# Fitting a nanobody to a strand of electron transfer flavoprotein

An exposed β-strand poses a problem of recognition. Its backbone offers the same hydrogen bonds as any other strand, so a selective partner must also suit the surrounding side chains. At this site on the small subunit of a bacterial electron transfer flavoprotein, those include nonpolar leucines and valine among charged arginines and glutamates. All structures and binding changes here are computed predictions, not measurements.

Target sequence: MHAVVCIKQVPDTTDVKIDRKTNTLIREGVPSIVNPFDIHAIEEALRLKDRFGGRVTVISMGPSQARESLKKAISYGVDEAILISDRAFAGADTLATSYVLAQTIRAIGDKEPVDLVLCGKQAIDGDTAQVGPGIATRLGISQLTYVVKIRSIDLEKKEIVVERQLEGGREVLRAELPALLTVVKELNTSRYQSLPSMIRAARYDPPVWDKDSFDRDPSLLGLKGSPTKVSKVYVPPPREKGGIIAGDPEDPEKTVAELVDKLLECKIIG

Starting nanobody: DVQLQASGGGSVQAGGSLRLSCVASQNLRRFPNVGWYRQVPGSQRERVALIANKIIIYAGSVEGRFTISRDNAKNSIYLQMNNLKPEDSAVYYCRAKNDNAYWGQGTQVTVSS

The two are predicted to dock like this:
């Protein structure tokens, strides 16, 4: 079993200082933490590894400071943690970030097939709320959102059954593997780091994948072969859904559910 | 345009089973989203089961008891309903959806205690 977890380093909003002269936030010197929703994604991947054996790979796109988040993932017992960093990725929006992460996951899967991709429901800074759906779309895999429980996984049949929590109640989803899960805090309680894993993390130097890391393998050129090498090119909405619905960017599963519902309801009359 | 013909409803004792069928007038493969909804008089129509591309979704109230399936070769959508309860009594509507949504005419399911 191979699980890939997408994590983000975010500012610790509990350690914010105010400039009393300007009444503005002082951002310099604010420590960074792993996005709390992503901790639950790491923990679930580790629980699956405990049950089925295999590997957990963590990836993060960000500046060199994101190494600390990757080392923290290693301290929980993650097998490998990869930093995706390049000046070309600076200022990437949600669509561009989803593209880079999807290409990274594809490259990882080319070497060792990926059964699951896990992401937190959202980042506390509000920037990554829709990255998971974008990754799933680009990989052509099912996305299962707001996951509060994994009921079953059958690696032989390539099947997963999860529960999700929506405003209207709980639903049970069955999908084919590989799949992407966006998870919420109710899914699990994170483990404490072990001393051996903390020692390993202290010595761990995450490999860095930059834009040139994809040049050596033509199957990875999705990033380089895309018209989106130009930072101004926007990827159009997925054609199978027919449009963009205004929704809550911090709640991408609710937005997807609203899209499905609206497509179903819009045609009742006509 | 597609027309959907729902059938298989009826009366059954609690704990019993029914199988609903929905036959499309043409090529069901064109509809990645197919599902079953139900409506009790005075209430809004609720989603019971849905196949959305490769994902199968059930309402929590029917999970483990109901199974949706589709047979594209027969242009048919099915709902196997086991261990029926009185609260499952409703008119059941099938739906096939692509850019447009198409509904069956409904079939009544009545479950007596």
């Amino acid at each position: 079993m191979h699980a890939v977890v997408c994590i983000k380093q975010v500012p610790d909003t509990t350690d914010v200082k105010i400039d009393r002269k300007t009444n503005t936030l002082i951002r310099e010197g604010v420590p960074s933490i792993v996005n709390p929703f992503d901790i639950h994604a790491i923990e679930e991947a580790l629980r699956l590894k405990d049950r089925f054996g295999g590997r957990v790979t963590v990836i993060s796109m960000g500046p060199s400071q994101a190494r600390e988040s990757l080392k923290k993932a290693i301290s929980y017992g993650v097998d490998e943690a990869i930093l995706i960093s390049d000046r070309a990725f600076a200022g990437a929006d949600t669509l561009a970030t989803s593209y880079v992460l999807a290409q990274t996951i594809r490259a990882i899967g080319d070497k060792e097939p990926v059964d699951l991709v896990l992401c937190g429901k959202q980042a506390i800074d509000g920037d990554t709320a829709q990255v998971g759906p974008g990754i799933a779309t680009r990989l052509g895999i099912s996305q299962l959102t707001y996951v509060v429980k994994i009921r079953s996984i059958d690696l032989e049949k390539k099947e997963i059954v999860v529960e999700r929590q929506l405003e209207g109640g709980r639903e049970v989803l069955r999908a084919e593997l590989p799949a992407l899960l966006t998870v919420v805090k109710e899914l699990n309680t994170s483990r404490y780091q072990s001393l051996p894993s903390m020692i390993r993390a202290a010595r761990y130097d995450p490999p860095v994948w930059d834009k040139d890391s994809f040049d050596r393998d033509p199957s990875l050129l999705g990033l380089k072969g895309s018209p989106t090498k130009v930072s101004k090119v926007y990827v159009p909405p997925p054609r199978e859904k027919g449009g963009i619905i205004a929704g809550d960017p911090e709640d991408p599963e609710k937005t997807v559910a609203e899209l499905v519902d609206k497509l179903l309801e819009c045609k009742i009359i006509g | 345009d597609v027309q959907l013909q729902a059938s298989g409803g009826g009366s059954v004792q609690a704990g019993g089973s029914l199988r609903l069928s929905c036959v499309a007038s043409q090529n069901l493969r064109r509809f990645p989203n197919v599902g079953w909804y139900r409506q009790v008089p005075g209430s809004q129509r609720e989603r019971v089961a849905l196949i959305a591309n490769k994902i199968i979704i059930y309402a929590g109230s029917v999970e483990g008891r109901f199974t949706i399936s589709r047979d594209n070769a027969k242009n048919s959508i099915y709902l196997q309903m086991n261990n029926l309860k009185p609260e499952d009594s409703a008119v059941y509507y099938c739906r096939a959806k692509n850019d447009n949504a198409y509904w069956g005419q409904g079939t009544q399911v009545t479950v007596s205690s």

Numbering is sequential along each chain and follows no antibody scheme.

The nanobody engages through its second complementarity-determining region (CDR2) and nearby framework. Its Ile56, Tyr58 and Gly60 form backbone hydrogen bonds with target Arg174, Val172 and Arg170, respectively, while its Ile55 and Ile57 flank target Leu173. Binder Glu63 forms a salt bridge with target Arg151. Binder Arg47 forms another with target Glu171, although it also lies near the target's like-charged Arg164.

Each variant is built from, and compared with, the best design so far, called the reference.

## Variant 1: arginine in place of Asn53

Binder Asn53, in CDR2, has no steady contact with the target. The substitution is predicted to stabilize the complex, and it enters the reference. The nanobody shifts position, but Arg53 finds no lasting partner either, so the contacts do not explain the gain.

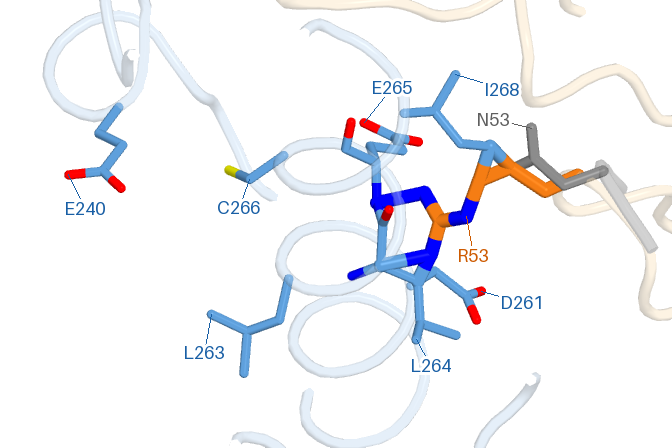
Arginine (orange) in place of Asn53 (gray), with target residues including Asp261, Leu264 and Glu265 in blue. Dashes in these pictures mark polar contacts in a single prediction; the text counts only contacts that most of the models share.

## Variant 2: leucines in place of Ile55 and Ile57

Binder Ile55 rests against target Ser142, Leu144 and Leu173, and binder Ile57 against target Glu171 and Leu173. The predicted consequence of two leucines is greatly weakened binding, and the reference stands. No reliable bound arrangement emerges. Leucine matches isoleucine in size but lacks its β-branch, so shape or strand preference may matter at one or both positions.

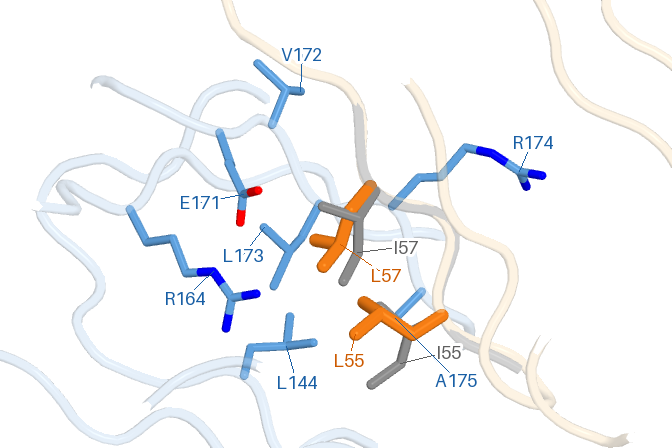
Leucines in place of Ile55 and Ile57, laid onto the reference pose, with target Leu144, Glu171 and Leu173.

## Variant 3: glycine in place of Arg53, glutamate in place of Lys97

Neither Arg53 nor the nanobody's CDR3 residue Lys97 touches the target consistently. For this pair, the computed binding verdict is strongly unfavorable, and the nanobody cannot be placed with confidence. Its charge becomes more negative and CDR2 presumably more flexible, but this variant cannot separate those effects.

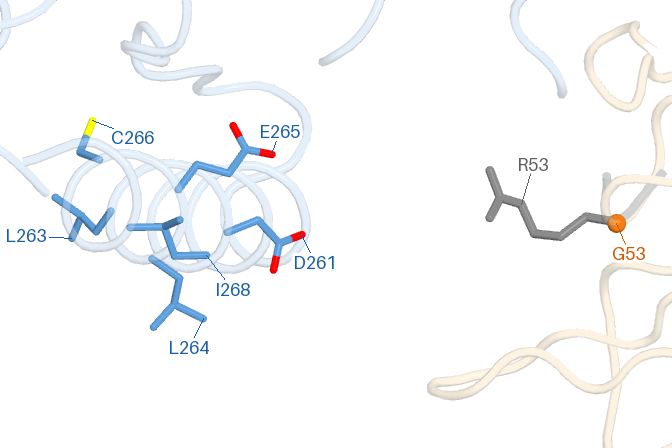
Glycine in place of Arg53, with target Asp261, Leu264 and Glu265.

## Variant 4: phenylalanine in place of Ile55, asparagine in place of Tyr58

Binder Ile55 meets target Ser142 and the two leucines, while binder Tyr58 pairs with target Val172 through the backbone. Together, the substitutions are predicted to destabilize the complex severely, leaving its geometry uncertain. An aromatic ring may crowd the leucines, although asparagine could also contribute.

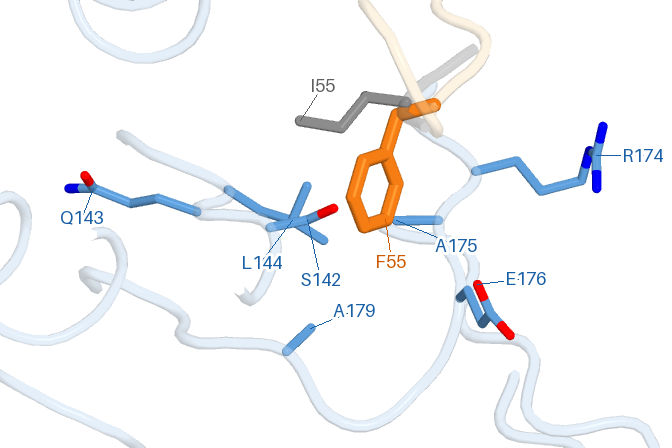
Phenylalanine in place of Ile55, laid onto the reference pose, with target Ser142, Leu144 and Ala175.

## Variant 5: valine in place of Lys54, glutamine in place of Ile55

In CDR2, Lys54 only grazes target Ser142, Arg174, Ala175 and Glu176, while Ile55 covers the target leucines. The modelled consequence is much weaker binding, with no dependable pose. A polar amide probably suits the leucines poorly, but the simultaneous loss of lysine prevents assigning the cause.

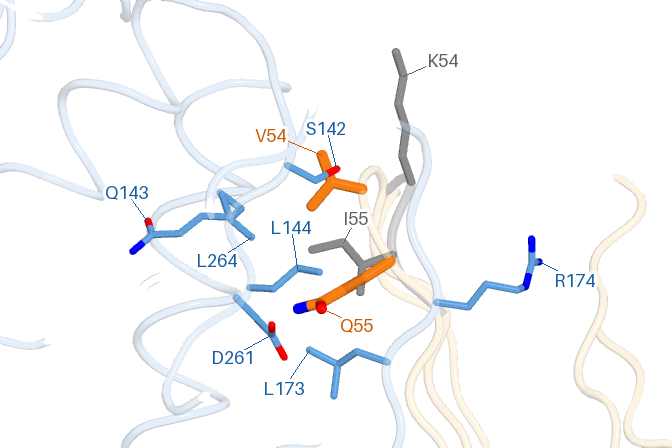
Valine and glutamine in place of Lys54 and Ile55, laid onto the reference pose, with target Ser142, Leu144 and Leu173.

## Variant 6: arginine in place of Lys54

Here the lightly engaged Lys54 gives way to another long, positive residue. The predicted binding verdict is about neutral, so the reference keeps lysine. The pose adjusts, and Arg54 donates a hydrogen bond to the backbone of target Gly140. A new hydrogen bond need not bring a net gain, perhaps because its partners must give up bonds to water.

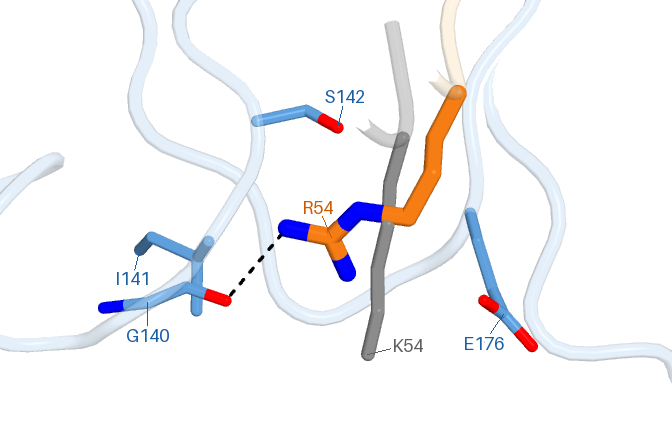
Arginine in place of Lys54, with target Gly140, Ser142 and Glu176.

## Variant 7: serine in place of Lys54

Serine is short and uncharged, whereas binder Lys54 just reaches target Ser142 and Glu176. This substitution is predicted to destabilize the complex greatly, and no convincing pose remains. Since arginine is tolerated, length or positive charge seems to matter more here than the sparse contacts suggest.

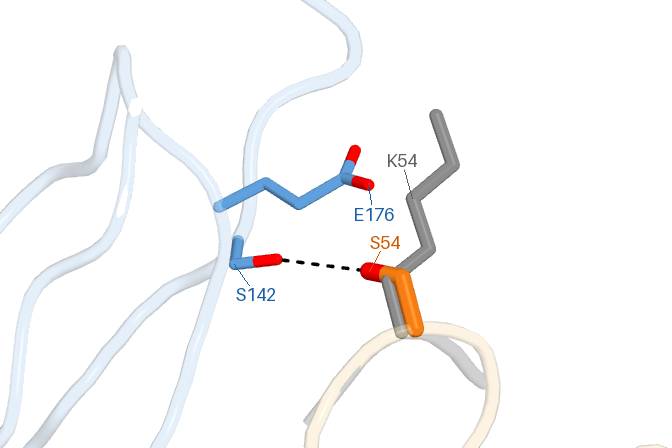
Serine in place of Lys54, with target Ser142 and Glu176.

## Variant 8: aspartate in place of Asn98, tyrosine in place of Asp99

Both original residues lie in CDR3 and lack persistent target contacts. The computed consequence of replacing them is weakened binding. The nanobody moves, yet neither new side chain engages the target steadily, leaving the loss unexplained.

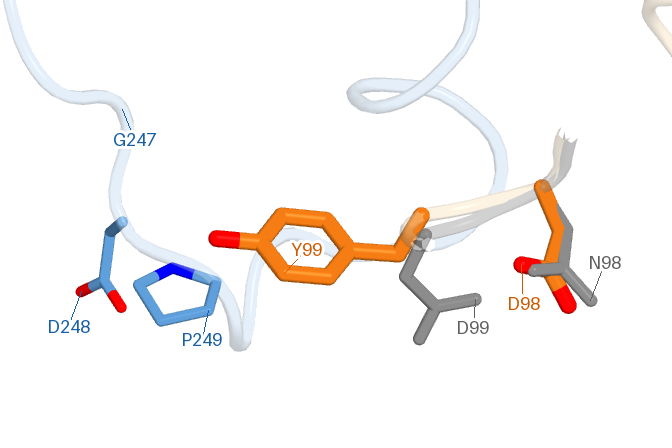
Aspartate and tyrosine in place of Asn98 and Asp99, with the reference laid onto the new pose and target Gly247, Asp248 and Pro249.

## Variant 9: tryptophan in place of Asp99

Binder Asp99, which has no regular target partner, trades its charge for a bulky ring system. The modelled binding verdict is strongly unfavorable, and the placement becomes unreliable. No lost contact of Asp99 accounts for this, though CDR3 may change shape.

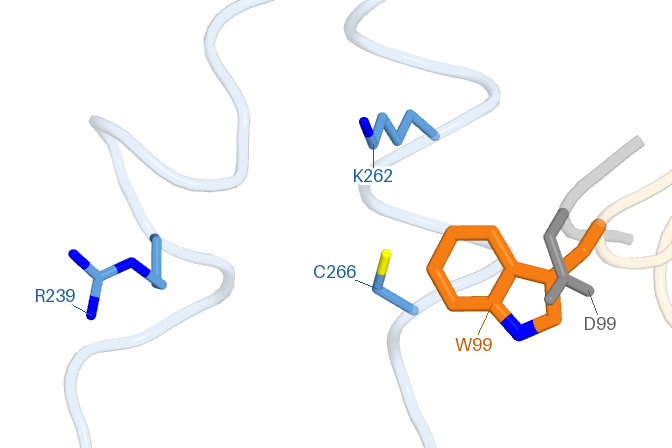
Tryptophan in place of Asp99, with target Arg239, Lys262 and Cys266.

## Variant 10: phenylalanine in place of Arg53, glutamine in place of Ile57

Binder Arg53 has no fixed partner, whereas Ile57 lies against target Glu171 and Leu173. The predicted outcome is a far less stable complex, without a well-defined pose. Poorer nonpolar packing at position 57 is a plausible cause, as is the removal of Arg53.

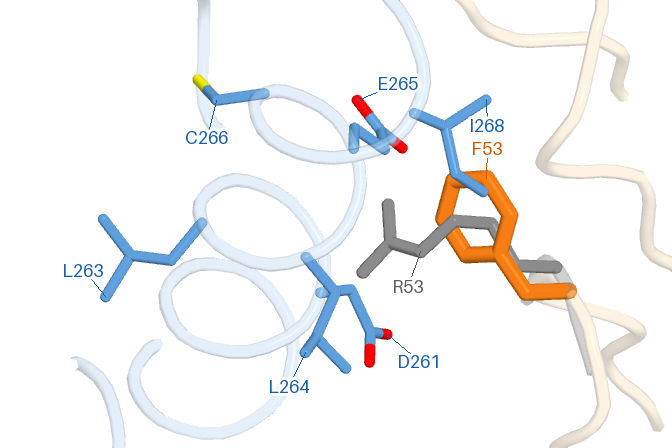
Phenylalanine in place of Arg53, laid onto the reference pose, with target Asp261, Leu264 and Glu265.

## Variant 11: glycine in place of Arg53

Binder Arg53, which lacks steady contacts, now becomes glycine while Lys97 stays. The predicted consequence is sharply weakened binding, with no trustworthy pose. Glycine alone therefore suffices for a loss like that of variant 3. It may loosen CDR2 or remove a useful long-range attraction, but the contacts cannot say.

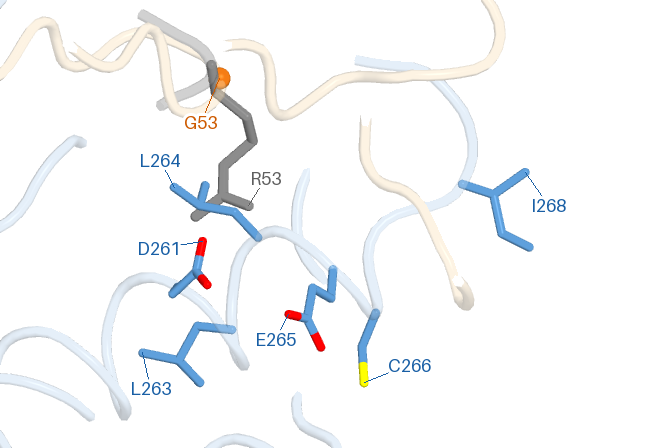
Glycine in place of Arg53, with target Asp261, Glu265 and Ile268.

## Variant 12: asparagine in place of Ile55, tyrosine in place of Asp99

Binder Ile55 sits against target Ser142, Leu144 and Leu173, while binder Asp99 makes no sustained contact. The computed binding verdict is strongly unfavorable, and the bound geometry is unresolved. Small, polar asparagine should cover the leucines poorly, but Tyr99 also appears in variant 8 and may share responsibility.

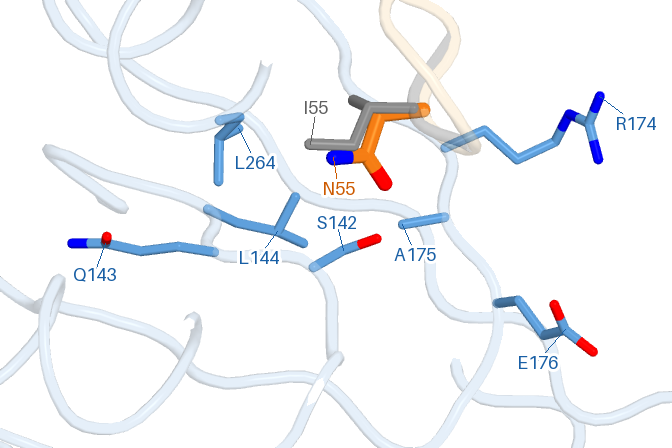
Asparagine in place of Ile55, laid onto the reference pose, with target Ser142, Leu144 and Ala175.

## Variant 13: asparagine in place of Lys54

A neutral amide replaces the binder lysine that brushes target Ser142 and Glu176. The substitution is predicted to destabilize the complex markedly, and no secure placement is found. As with serine, the likely shortfall is reach, charge or both.

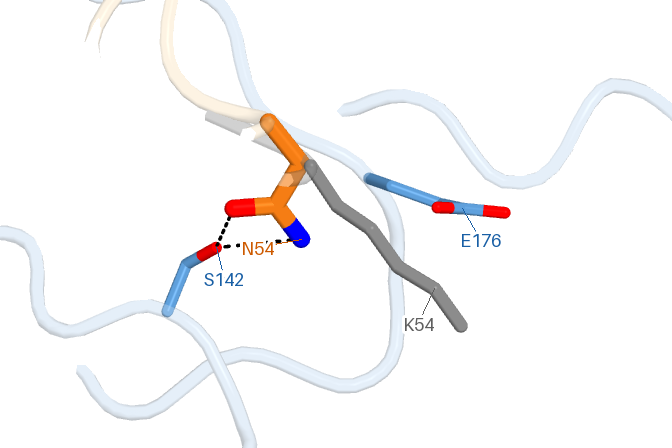
Asparagine in place of Lys54, with target Ser142 and Glu176.

## Variant 14: glycine in place of Ala52, serine in place of Tyr58

In CDR2, Ala52 has no stable target contact, and Tyr58 shares a backbone hydrogen bond with target Val172. The predicted consequence is strengthened binding, and both substitutions join Arg53 in the reference.

Ser58 keeps the backbone bond, which requires no ring. As the pose shifts, binder Ile55 leaves target Ser142. Binder Lys54 now bonds to the backbone of target Gly140, and both lies against target Glu176 and pairs with it backbone to backbone. The smaller residues may let CDR2 settle along more of the strand, although neither can be credited alone.

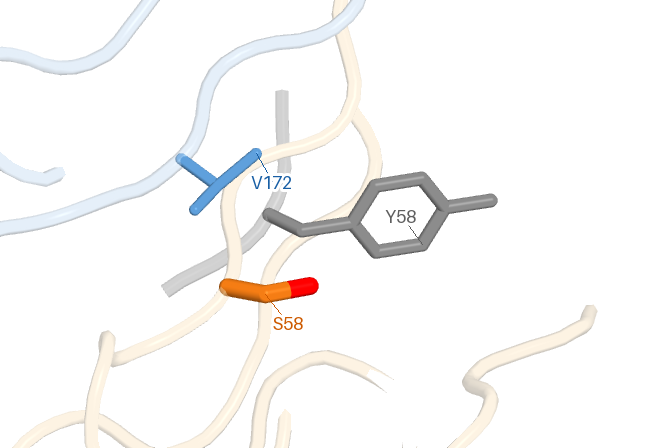
Serine in place of Tyr58, with target Val172.

## Variant 15: glutamate in place of Asn33, arginine in place of Lys54

Binder Asn33, in CDR1, has no consistent target contact, while Lys54 now engages target Gly140 and Glu176. The predicted binding verdict is favorable, and this variant becomes the reference.

The pose shifts again. Arg54 retains lysine's contacts and adds a salt bridge to target Glu176, whereas Glu33 gains no steady partner. Arginine, neutral in variant 6, may benefit from the repositioned CDR2, but a contribution from Glu33 cannot be excluded.

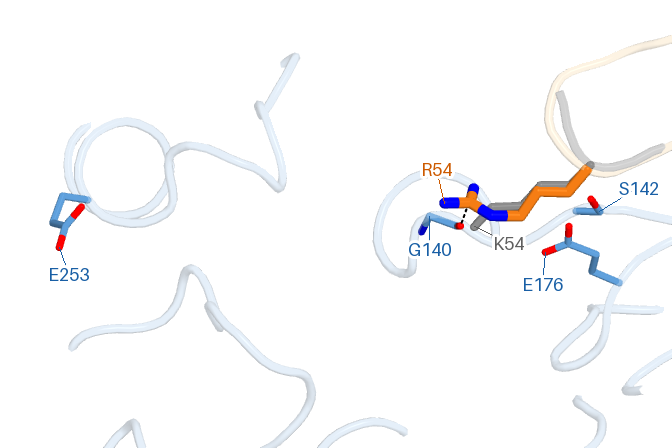
Arginine in place of Lys54, with target Gly140, Ser142 and Glu176.

## The resulting design

Variant 15 is the best design overall and is predicted to bind far better than the start, with a confidently modelled interface. It carries Glu33, Gly52, Arg53, Arg54 and Ser58.

Final sequence: DVQLQASGGGSVQAGGSLRLSCVASQNLRRFPEVGWYRQVPGSQRERVALIGRRIIISAGSVEGRFTISRDNAKNSIYLQMNNLKPEDSAVYYCRAKNDNAYWGQGTQVTVSS

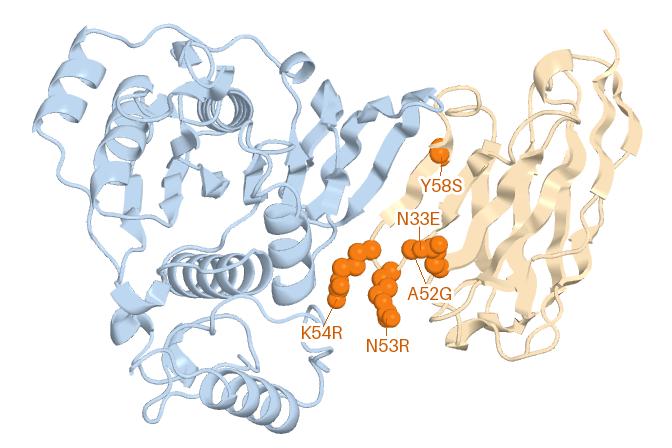
The whole final complex, with the target pale blue, the binder pale orange and side chains that differ from the start as orange spheres.

## What this target wants from a binder

The predictions favor a strand whose positions 54, 56, 58 and 60 pair with the backbone of target Glu176, Arg174, Val172 and Arg170. Binder isoleucines at 55 and 57 provide nonpolar packing around target Leu144, Leu173 and Ala175. Position 54 needs a long, positive side chain near target Gly140 and Glu176, while framework Arg47 and Glu63 complement target Glu171 and Arg151. Arginine is favored at binder position 53 despite lacking steady contacts, and the small Gly52 and Ser58 are favored as a pair.

The predictions argue against short, neutral residues at 54, glycine at 53 and tryptophan at 99. Every variant replacing Ile55 or Ile57 also fares far worse, even with leucine. None changes just one residue, but keeping both isoleucines is the best-supported choice.